The site on this DUF6314 domain-containing protein posed a mixed chemical problem: a binder had to meet an exposed strand edge, a group of aromatic and aliphatic side chains, and acidic and basic residues lying close together.

Target sequence: MRLAEFEGRWRIDREIDDHLTGQKGRFEGAALFAPVADGLLYSENGVLSLGGQEMRAERRYLWRESGQGAQLLFADGRPFHFVDLTIPQPEASHDCPPDWYEVAYDFTAWPNWHATWHVTGPRKDYTMVSAFSRAGPLPK

Starting nanobody sequence: QLQLVESGGGLVQAGGSMRLSCAASRNVRFDTMGWHRQAPGKQRELVAKIDNEEILYADSVKGRFTISRDNTKNTVYLQMNSLKVEDTAVYYCAALPPTRTEPYWGQGTQVTVSS

Co-folded model of the target and the binder:
């Protein structure tokens, strides 16, 4: 796959299993991969339902073109992880002490894809599955 | 130890705007920072929360309030627009380091919205 194939609008359906609290959550929203100088700016927003409460949630990452994949960066510019887009089911990890992030992507049913996160730390132990589908025509 | 000092509260008319600041006594780049509020006779509730990955807002303030931070000044802000009488409360800054289970709290700043 190539990074450019991600460009445009996506629907997100995310399930969250918080192993510390035993609570389950759901996020429903939209994402946009918008062109920038050396990649795509990923932004998402939607409604997080967790513990009987609903909240507006937002996230942003930079997906920077890098060789045969993308280097993800946090909103503040720190490196996150690399996604090898030549692999149908790439995996990555990131050490953000005291937390540890593991992710597995699955592009085998493109344009539908999902990412599975497992995050562990002193205050964190959760699994998060984000399912992406096309929301409409690519913006011009 | 971490100390948090809120400022910017006061009296404002409904429909108006106000910006709260929270100055931290050390670098809080890796802390989860947040604003909570407590109205008379009610429990303290989350208003907004920010870390390096995610921003969360209570449904009651969506589209009206914006949380941000300036790590060069160790300061977190809450921009409050289109204020309603229901926003009247004491606003507290909170910081939760990644290694702790209990947040540090500021002493609070009063926000009063008059009709």
């Amino acid at each position: 796959m190539r990074l450019a194939e991600f460009e445009g609008r996506w629907r997100i359906d995310r399930e969250i299993d918080d192993h510390l609290t035993g609570q389950k959550g759901r996020f429903e929203g939209a994402a946009l991969f918008a062109p920038v100088a050396d990649g795509l700016l990923y932004s998402e927003n939607g409604v997080l339902s967790l513990g009987g409460q609903e909240m507006r949630a937002e996230r942003r990452y930079l997906w920077r073109e890098s060789g045969q994949g993308a280097q993800l960066l946090f909103a503040d510019g720190r490196p996150f992880h690399f996604v090898d887009l030549t692999i149908p089911q790439p995996e990555a990890s990131h050490d953000c002490p005291p937390d540890w992030y593991e992710v597995a992507y699955d592009f085998t049913a493109w344009p539908n894809w999902h990412a599975t996160w497992h995050v562990t730390g002193p205050r964190k132990d959760y699994t998060m599955v984000s399912a992406f589908s096309r929301a409409g025509p690519l913006p011009k | 130890q971490l100390q948090l000092v809120e400022s910017g509260g006061g009296l404002v008319q409904a429909g108006g705007s106000m910006r709260l600041s929270c100055a931290a006594s050390r670098n809080v780049r890796f802390d989860t920072m947040g604003w909570h509020r407590q109205a008379p006779g009610k429990q303290r509730e989350l208003v907004a929360k920010i870390d390096n990955e995610e921003i969360l807002y209570a449904d009651s303030v969506k589209g009206r309030f914006t949380i941000s931070r300036d790590n060069t000044k160790n300061t977190v802000y809450l921009q409050m627009n289109s204020l309603k009488v229901e926003d009247t409360a004491v606003y507290y800054c909170a910081a939760l380091p990644p290694t702790r289970t209990e947040p540090y709290w500021g002493q609070g700043t009063q926000v009063t919205v008059s009709s």

Numbering is sequential along each chain, not by an antibody scheme. At the start, the binder's CDR2 ran along the target strand from Arg56 to Glu58, CDR1 lay by target Asp76 and Arg78, and CDR3 met target Pro98 and Arg123. All structures and binding effects here were predicted by computer, not measured in a laboratory. Each variant was made from the best design so far, called the parent.

## Variant 1: positions 53 and 97

As a result of valine in place of Glu53 and glutamate in place of Pro97, predicted affinity fell sharply. In the parent, CDR2's Glu53 lay against target Phe74 and hydrogen-bonded to target Tyr101, while the backbone of CDR3's Pro97 bonded to target Arg123. The variant could not be placed reliably, and this pair alone did not show which replacement was responsible.

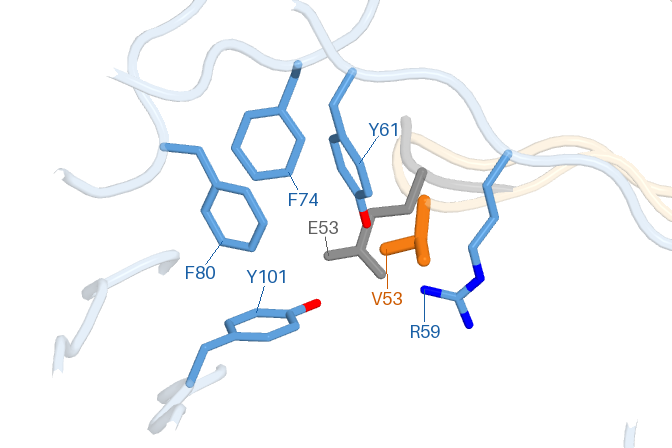
Valine (orange) in place of Glu53 (gray), overlaid on the parent's pose, with target Phe74, Phe80 and Tyr101 in blue. The close-ups each come from a single predicted structure, whose polar contacts are dashed; the text counts only contacts that most of the models share.

## Variant 2: position 53

For the binder carrying isoleucine in place of Glu53, predicted association was strongly disfavored relative to the parent. Isoleucine's side chain cannot keep the hydrogen bond to target Tyr101, which may have mattered in this particular parent, but there was no dependable pose to check that against.

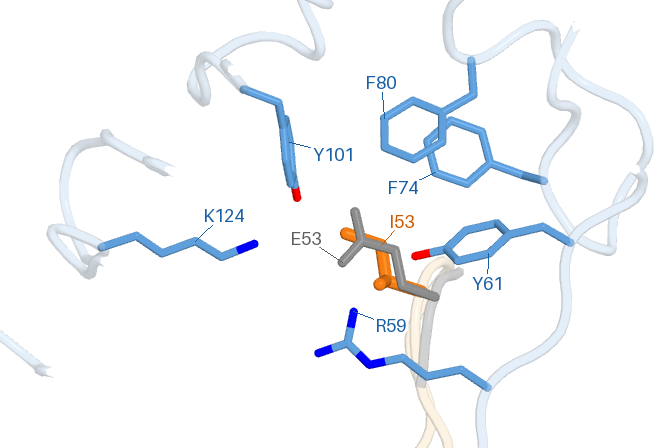
Isoleucine in place of Glu53, overlaid on the parent's pose, near target Phe74, Tyr101 and Lys124.

## Variant 3: position 57

Threonine in place of Tyr57 was modeled next, and it appeared to leave binding about the same. This CDR2 residue paired with target Arg56 backbone to backbone, a bond that threonine kept. Binder Leu46 gained contact with target Met55, and binder Leu56 with target Leu48, without evident benefit. Tyrosine stayed.

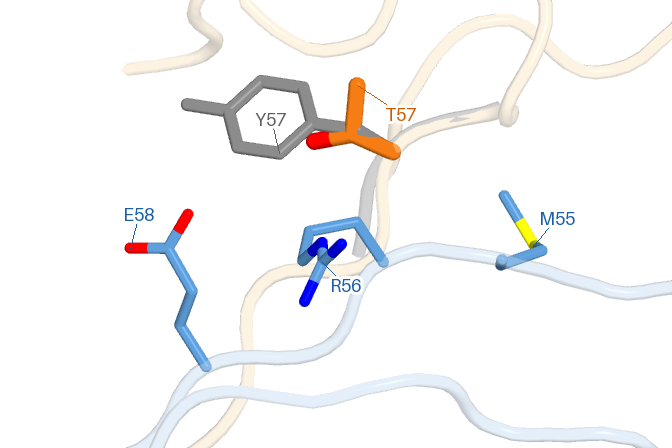
Threonine in place of Tyr57, beside target Met55, Arg56 and Glu58.

## Variant 4: position 97

Given glutamate in place of Pro97 alone, the model expected greatly diminished binding, and it settled on no clear pose. The parent's hydrogen bond to target Arg123 came from the backbone, so proline's rigid ring may have served to hold CDR3 in shape. An acid, despite its potential attraction to arginine, was no substitute.

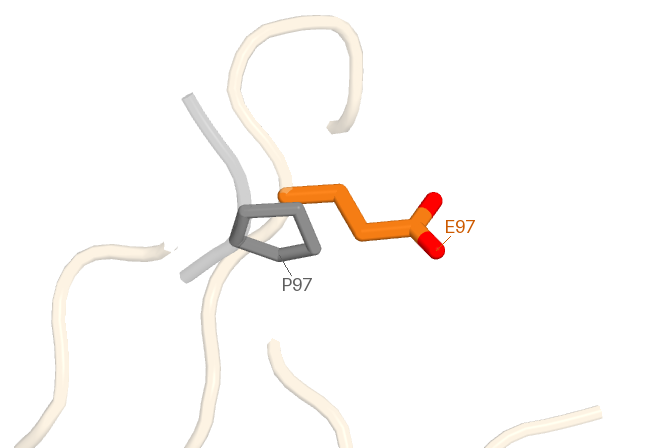
Glutamate in place of Pro97, with no target residue near enough to be drawn.

## Variant 5: position 101

Lysine in place of Thr101 was computed to be favorable for binding. The CDR3 threonine had only grazed target Arg123, and lysine made no lasting contact with the target, so the contacts did not explain the gain. This variant became the parent.

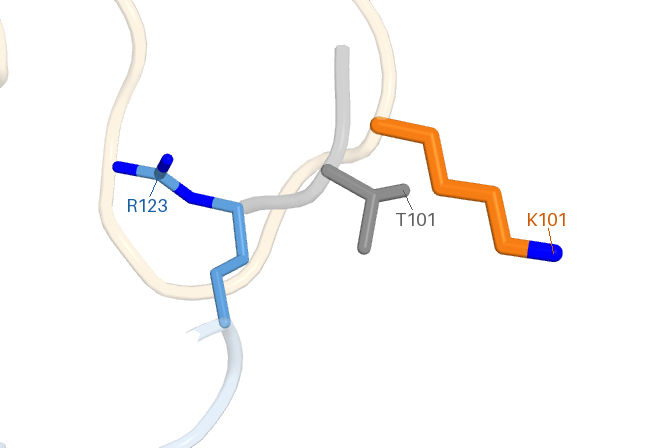
Lysine in place of Thr101, with target Arg123.

## Variant 6: position 29

There was reason to expect that aspartate in place of Arg29 made binding neither stronger nor weaker. The CDR1 arginine had sat near the like charge of target Arg78, which aspartate hardly reached. Binder Asn52 gained a hydrogen bond to that arginine, but binder Arg69 now lay near it too, and binder Tyr57 lost its packing against target Arg56. These shifts may have cancelled, and the parent was kept.

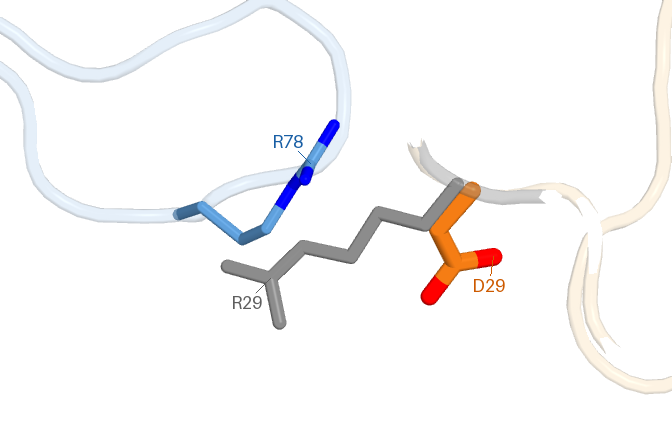
Aspartate in place of Arg29, with target Arg78.

## Variant 7: position 57

As a result of glycine in place of Tyr57, predicted affinity decreased. The backbone bond to target Arg56 survived, but the packing against it was lost. Binder Glu53 also lost its contacts with target Tyr101, although binder Ile55 gained packing against target Glu58. Since threonine had been tolerated, glycine's flexibility may have loosened the paired strand.

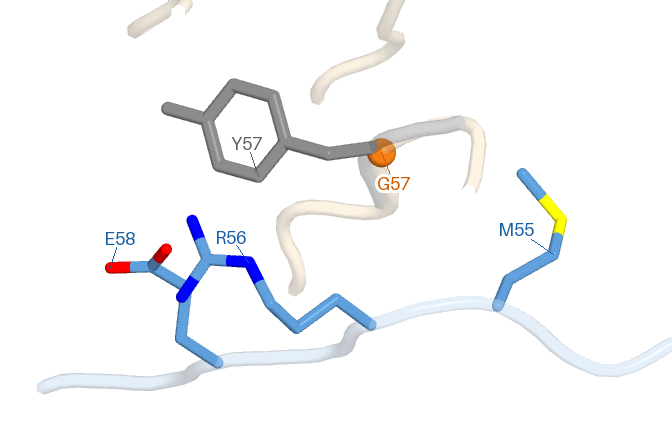
Glycine in place of Tyr57, beside target Met55, Arg56 and Glu58.

## Variant 8: position 98

For the binder carrying tyrosine in place of Pro98, modeled association was disfavored relative to the parent. The CDR3 proline had rested against the target's own Pro98 and made a backbone hydrogen bond to target Arg123. Tyrosine kept the packing and reached target Pro122, but lost the bond, suggesting that its bulk displaced the backbone.

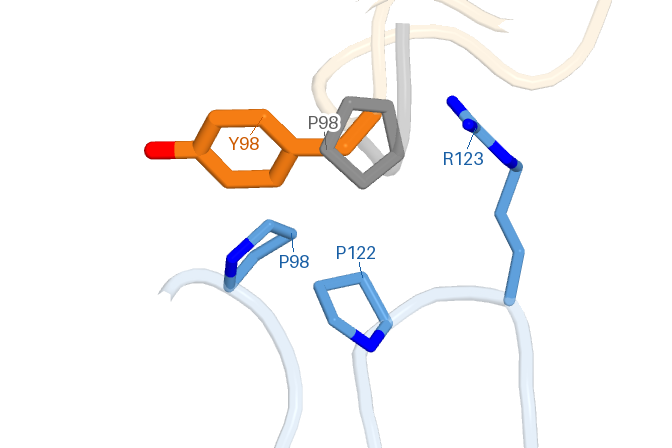
Tyrosine in place of binder Pro98, with target Pro98, Pro122 and Arg123.

## Variant 9: position 52

Aspartate in place of Asn52 appeared in the model to enhance binding. The CDR2 asparagine had only brushed target Phe74, Arg78, Cys96 and Tyr101. Aspartate, similar in size but charged, formed a salt bridge with target Arg78, which probably outweighed repulsion from nearby target Asp76. It was carried forward with Lys101.

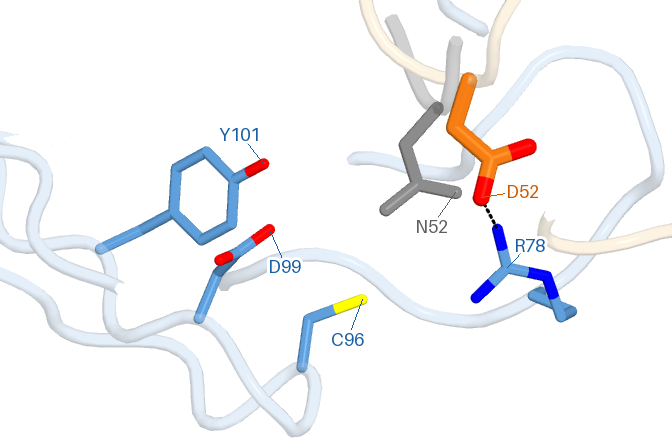
Aspartate in place of Asn52, with target Arg78, Cys96, Asp99 and Tyr101.

## Variant 10: positions 52 and 56

Given leucine in place of Asp52 and methionine in place of Leu56, the model expected much weaker binding. Leu52 traded the salt bridge for packing against target Phe74 and Cys96. Met56 kept contact with target Met55 and Ala57 and added Leu48. Elsewhere, binder Phe30 met target Cys96, and binder Glu53 lost a hydrogen bond to target Tyr126. Extra nonpolar contact seemingly did not repay the polar losses, though neither replacement was tested alone.

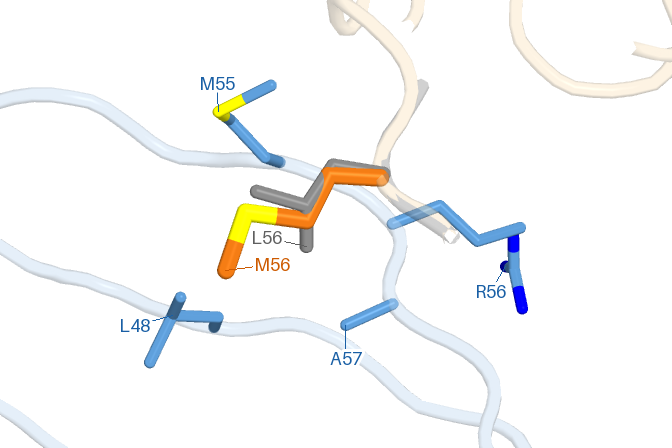
Methionine in place of Leu56, with target Leu48, Met55 and Ala57.

## Variant 11: position 53

Isoleucine in place of Glu53, made in the current parent, was predicted to be favorable. Glutamate had hydrogen-bonded to target Tyr101 and Tyr126 and formed a salt bridge with target Lys124. Isoleucine instead nestled among target Phe74, Phe80 and Tyr101, rings well suited to a branched hydrocarbon, and its backbone bonded to target Tyr61. This variant became the parent.

The same replacement had fared very badly in variant 2, before the binder carried Asp52 and Lys101. Perhaps the neighboring Asp52 salt bridge now anchored CDR2 and freed position 53 from polar duties, but that was not isolated.

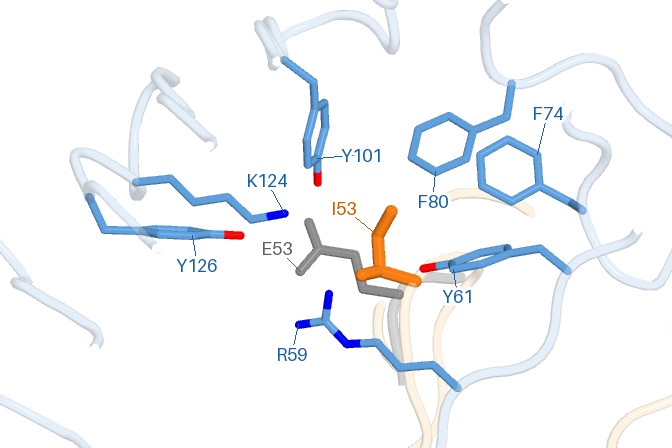
Isoleucine in place of Glu53, among target Tyr61, Phe74, Phe80 and Tyr101.

## Variant 12: position 56

There was reason to expect that glutamine in place of Leu56 made binding far weaker. Leucine had covered target Met55 and Ala57 along the paired strand. The variant had no trustworthy pose, but a polar amide would plausibly suit that nonpolar patch poorly.

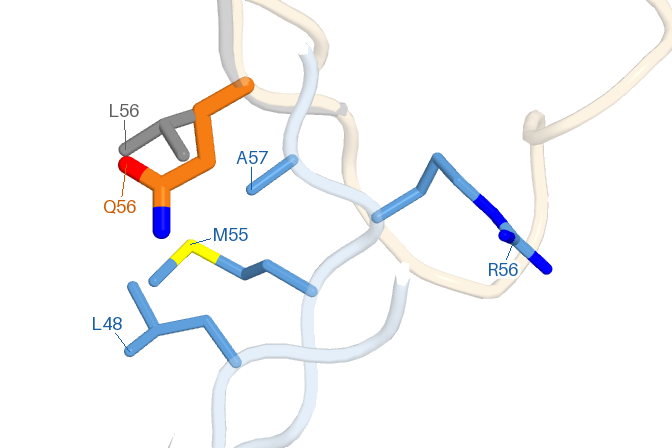
Glutamine in place of Leu56, overlaid on the parent's pose, near target Leu48, Met55 and Ala57.

## Variant 13: positions 29 and 98

As a result of valine in place of Arg29 and alanine in place of Pro98, predicted affinity increased. Valine gave up a salt bridge with target Asp76 and packing against target Arg78, scarcely touching either. It also removed a positive charge beside Arg78, although binder Arg69 now lay close. Alanine kept both the packing against target Pro98 and the backbone bond to target Arg123. Neither replacement could be credited alone, and both were carried forward.

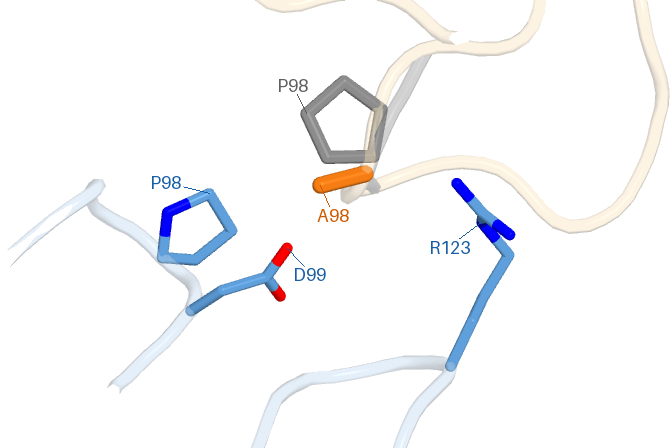
Alanine in place of binder Pro98, with target Pro98, Asp99 and Arg123.

## Variant 14: positions 96 and 98

For the binder carrying tryptophan in place of Leu96 and methionine in place of Ala98, computed association was heavily disfavored. In the parent, Leu96 lay against target Arg123 and the Ala98 backbone bonded to it. Two larger side chains may have crowded this part of CDR3, but no reliable pose emerged and their effects could not be separated.

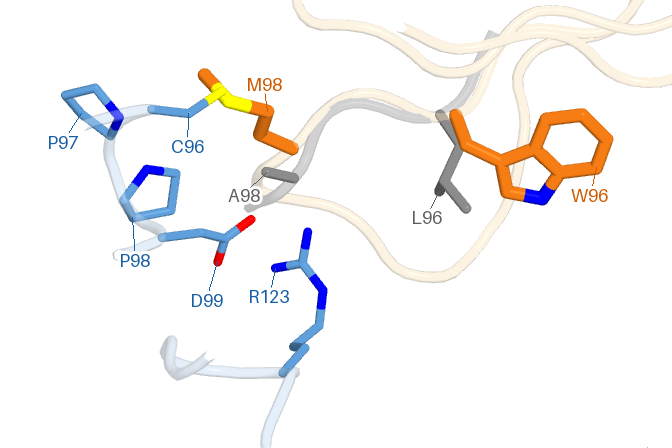
Tryptophan in place of Leu96 and methionine in place of Ala98, near target Pro98, Asp99 and Arg123.

## Variant 15: position 97

When phenylalanine in place of Pro97 was modeled, it appeared to impair binding severely. Proline's backbone had bonded to target Arg123, whereas the variant could not be positioned with confidence. An acid and an aromatic residue had now fared alike here, pointing to the loss of proline's backbone constraint as the likely cause.

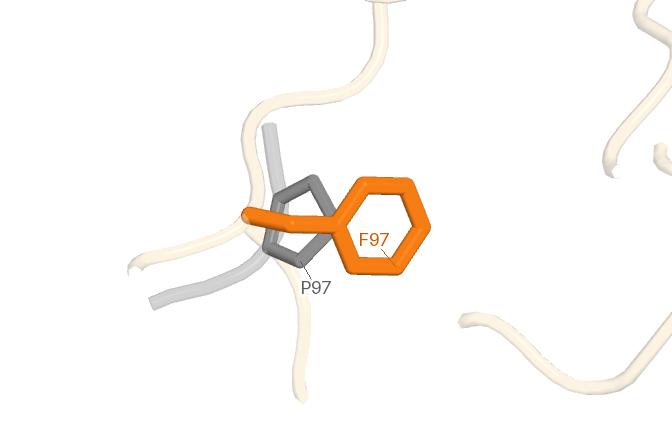
Phenylalanine in place of Pro97, overlaid on the parent's pose, with no target residue near enough to be drawn.

## Variant 16: positions 57 and 96

Given glutamine in place of Tyr57 and tryptophan in place of Leu96, the model expected greatly diminished binding. Glutamine preserved both the backbone bond and the packing with target Arg56, while tryptophan nearly lost the contact that leucine had made with target Arg123. Tryptophan, shared with variant 14, was the likelier cause, though it was never tried alone.

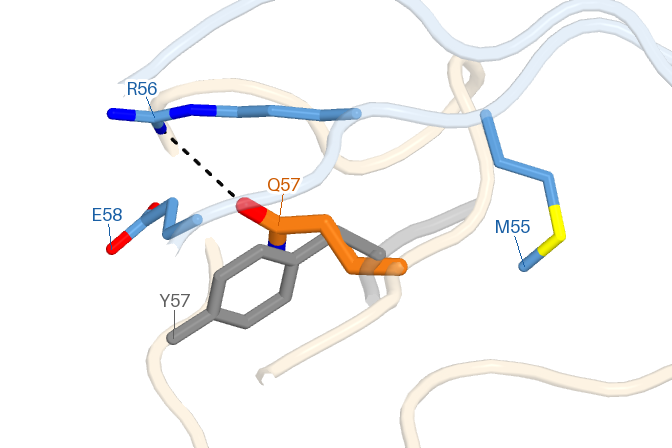
Glutamine in place of Tyr57, beside target Met55, Arg56 and Glu58.

## The best design and what the target favored

The best design was variant 13, which carried Val29, Asp52, Ile53, Ala98 and Lys101. It was predicted to bind far better than the starting nanobody, with a confidently modeled interface.

Final sequence: QLQLVESGGGLVQAGGSMRLSCAASRNVVFDTMGWHRQAPGKQRELVAKIDDIEILYADSVKGRFTISRDNTKNTVYLQMNSLKVEDTAVYYCAALPATRKEPYWGQGTQVTVSS

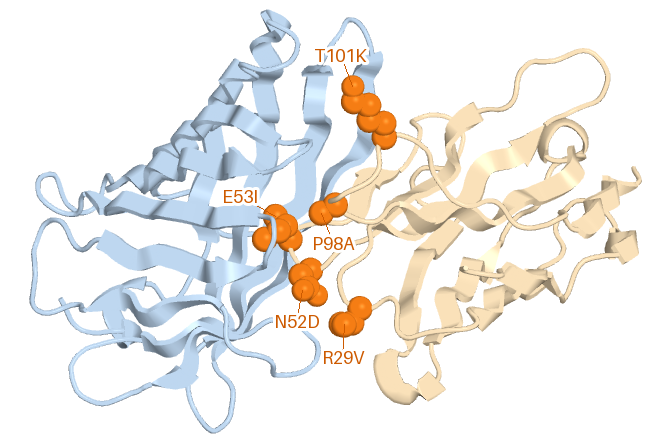
The final complex, with the target pale blue, the binder pale orange and side chains that differ from the start as orange spheres.

The predictions favored a binder whose CDR2 paired with the target strand through the backbones of residues 55 and 57. They favored aspartate at 52, facing target Arg78, and leucine at 56, over target Met55 and Ala57. Isoleucine at 53 suited the target's aromatic cluster, but only once Asp52 and Lys101 were present. Position 57 accepted tyrosine or threonine. Binder Glu54, never varied, formed a salt bridge with target Arg59.

In CDR3, the predictions favored a loop that offered backbone hydrogen bonds to target Arg123, with leucine at 96, proline at 97 and a small residue at 98. Lysine was preferred at 101 for no visible reason, and position 29 did not need a charge. The predictions argued against glycine at 57, a polar amide at 56, replacing Pro97, bulk at 98 and probably at 96, and probably against trading the salt bridge at 52 for more nonpolar contact.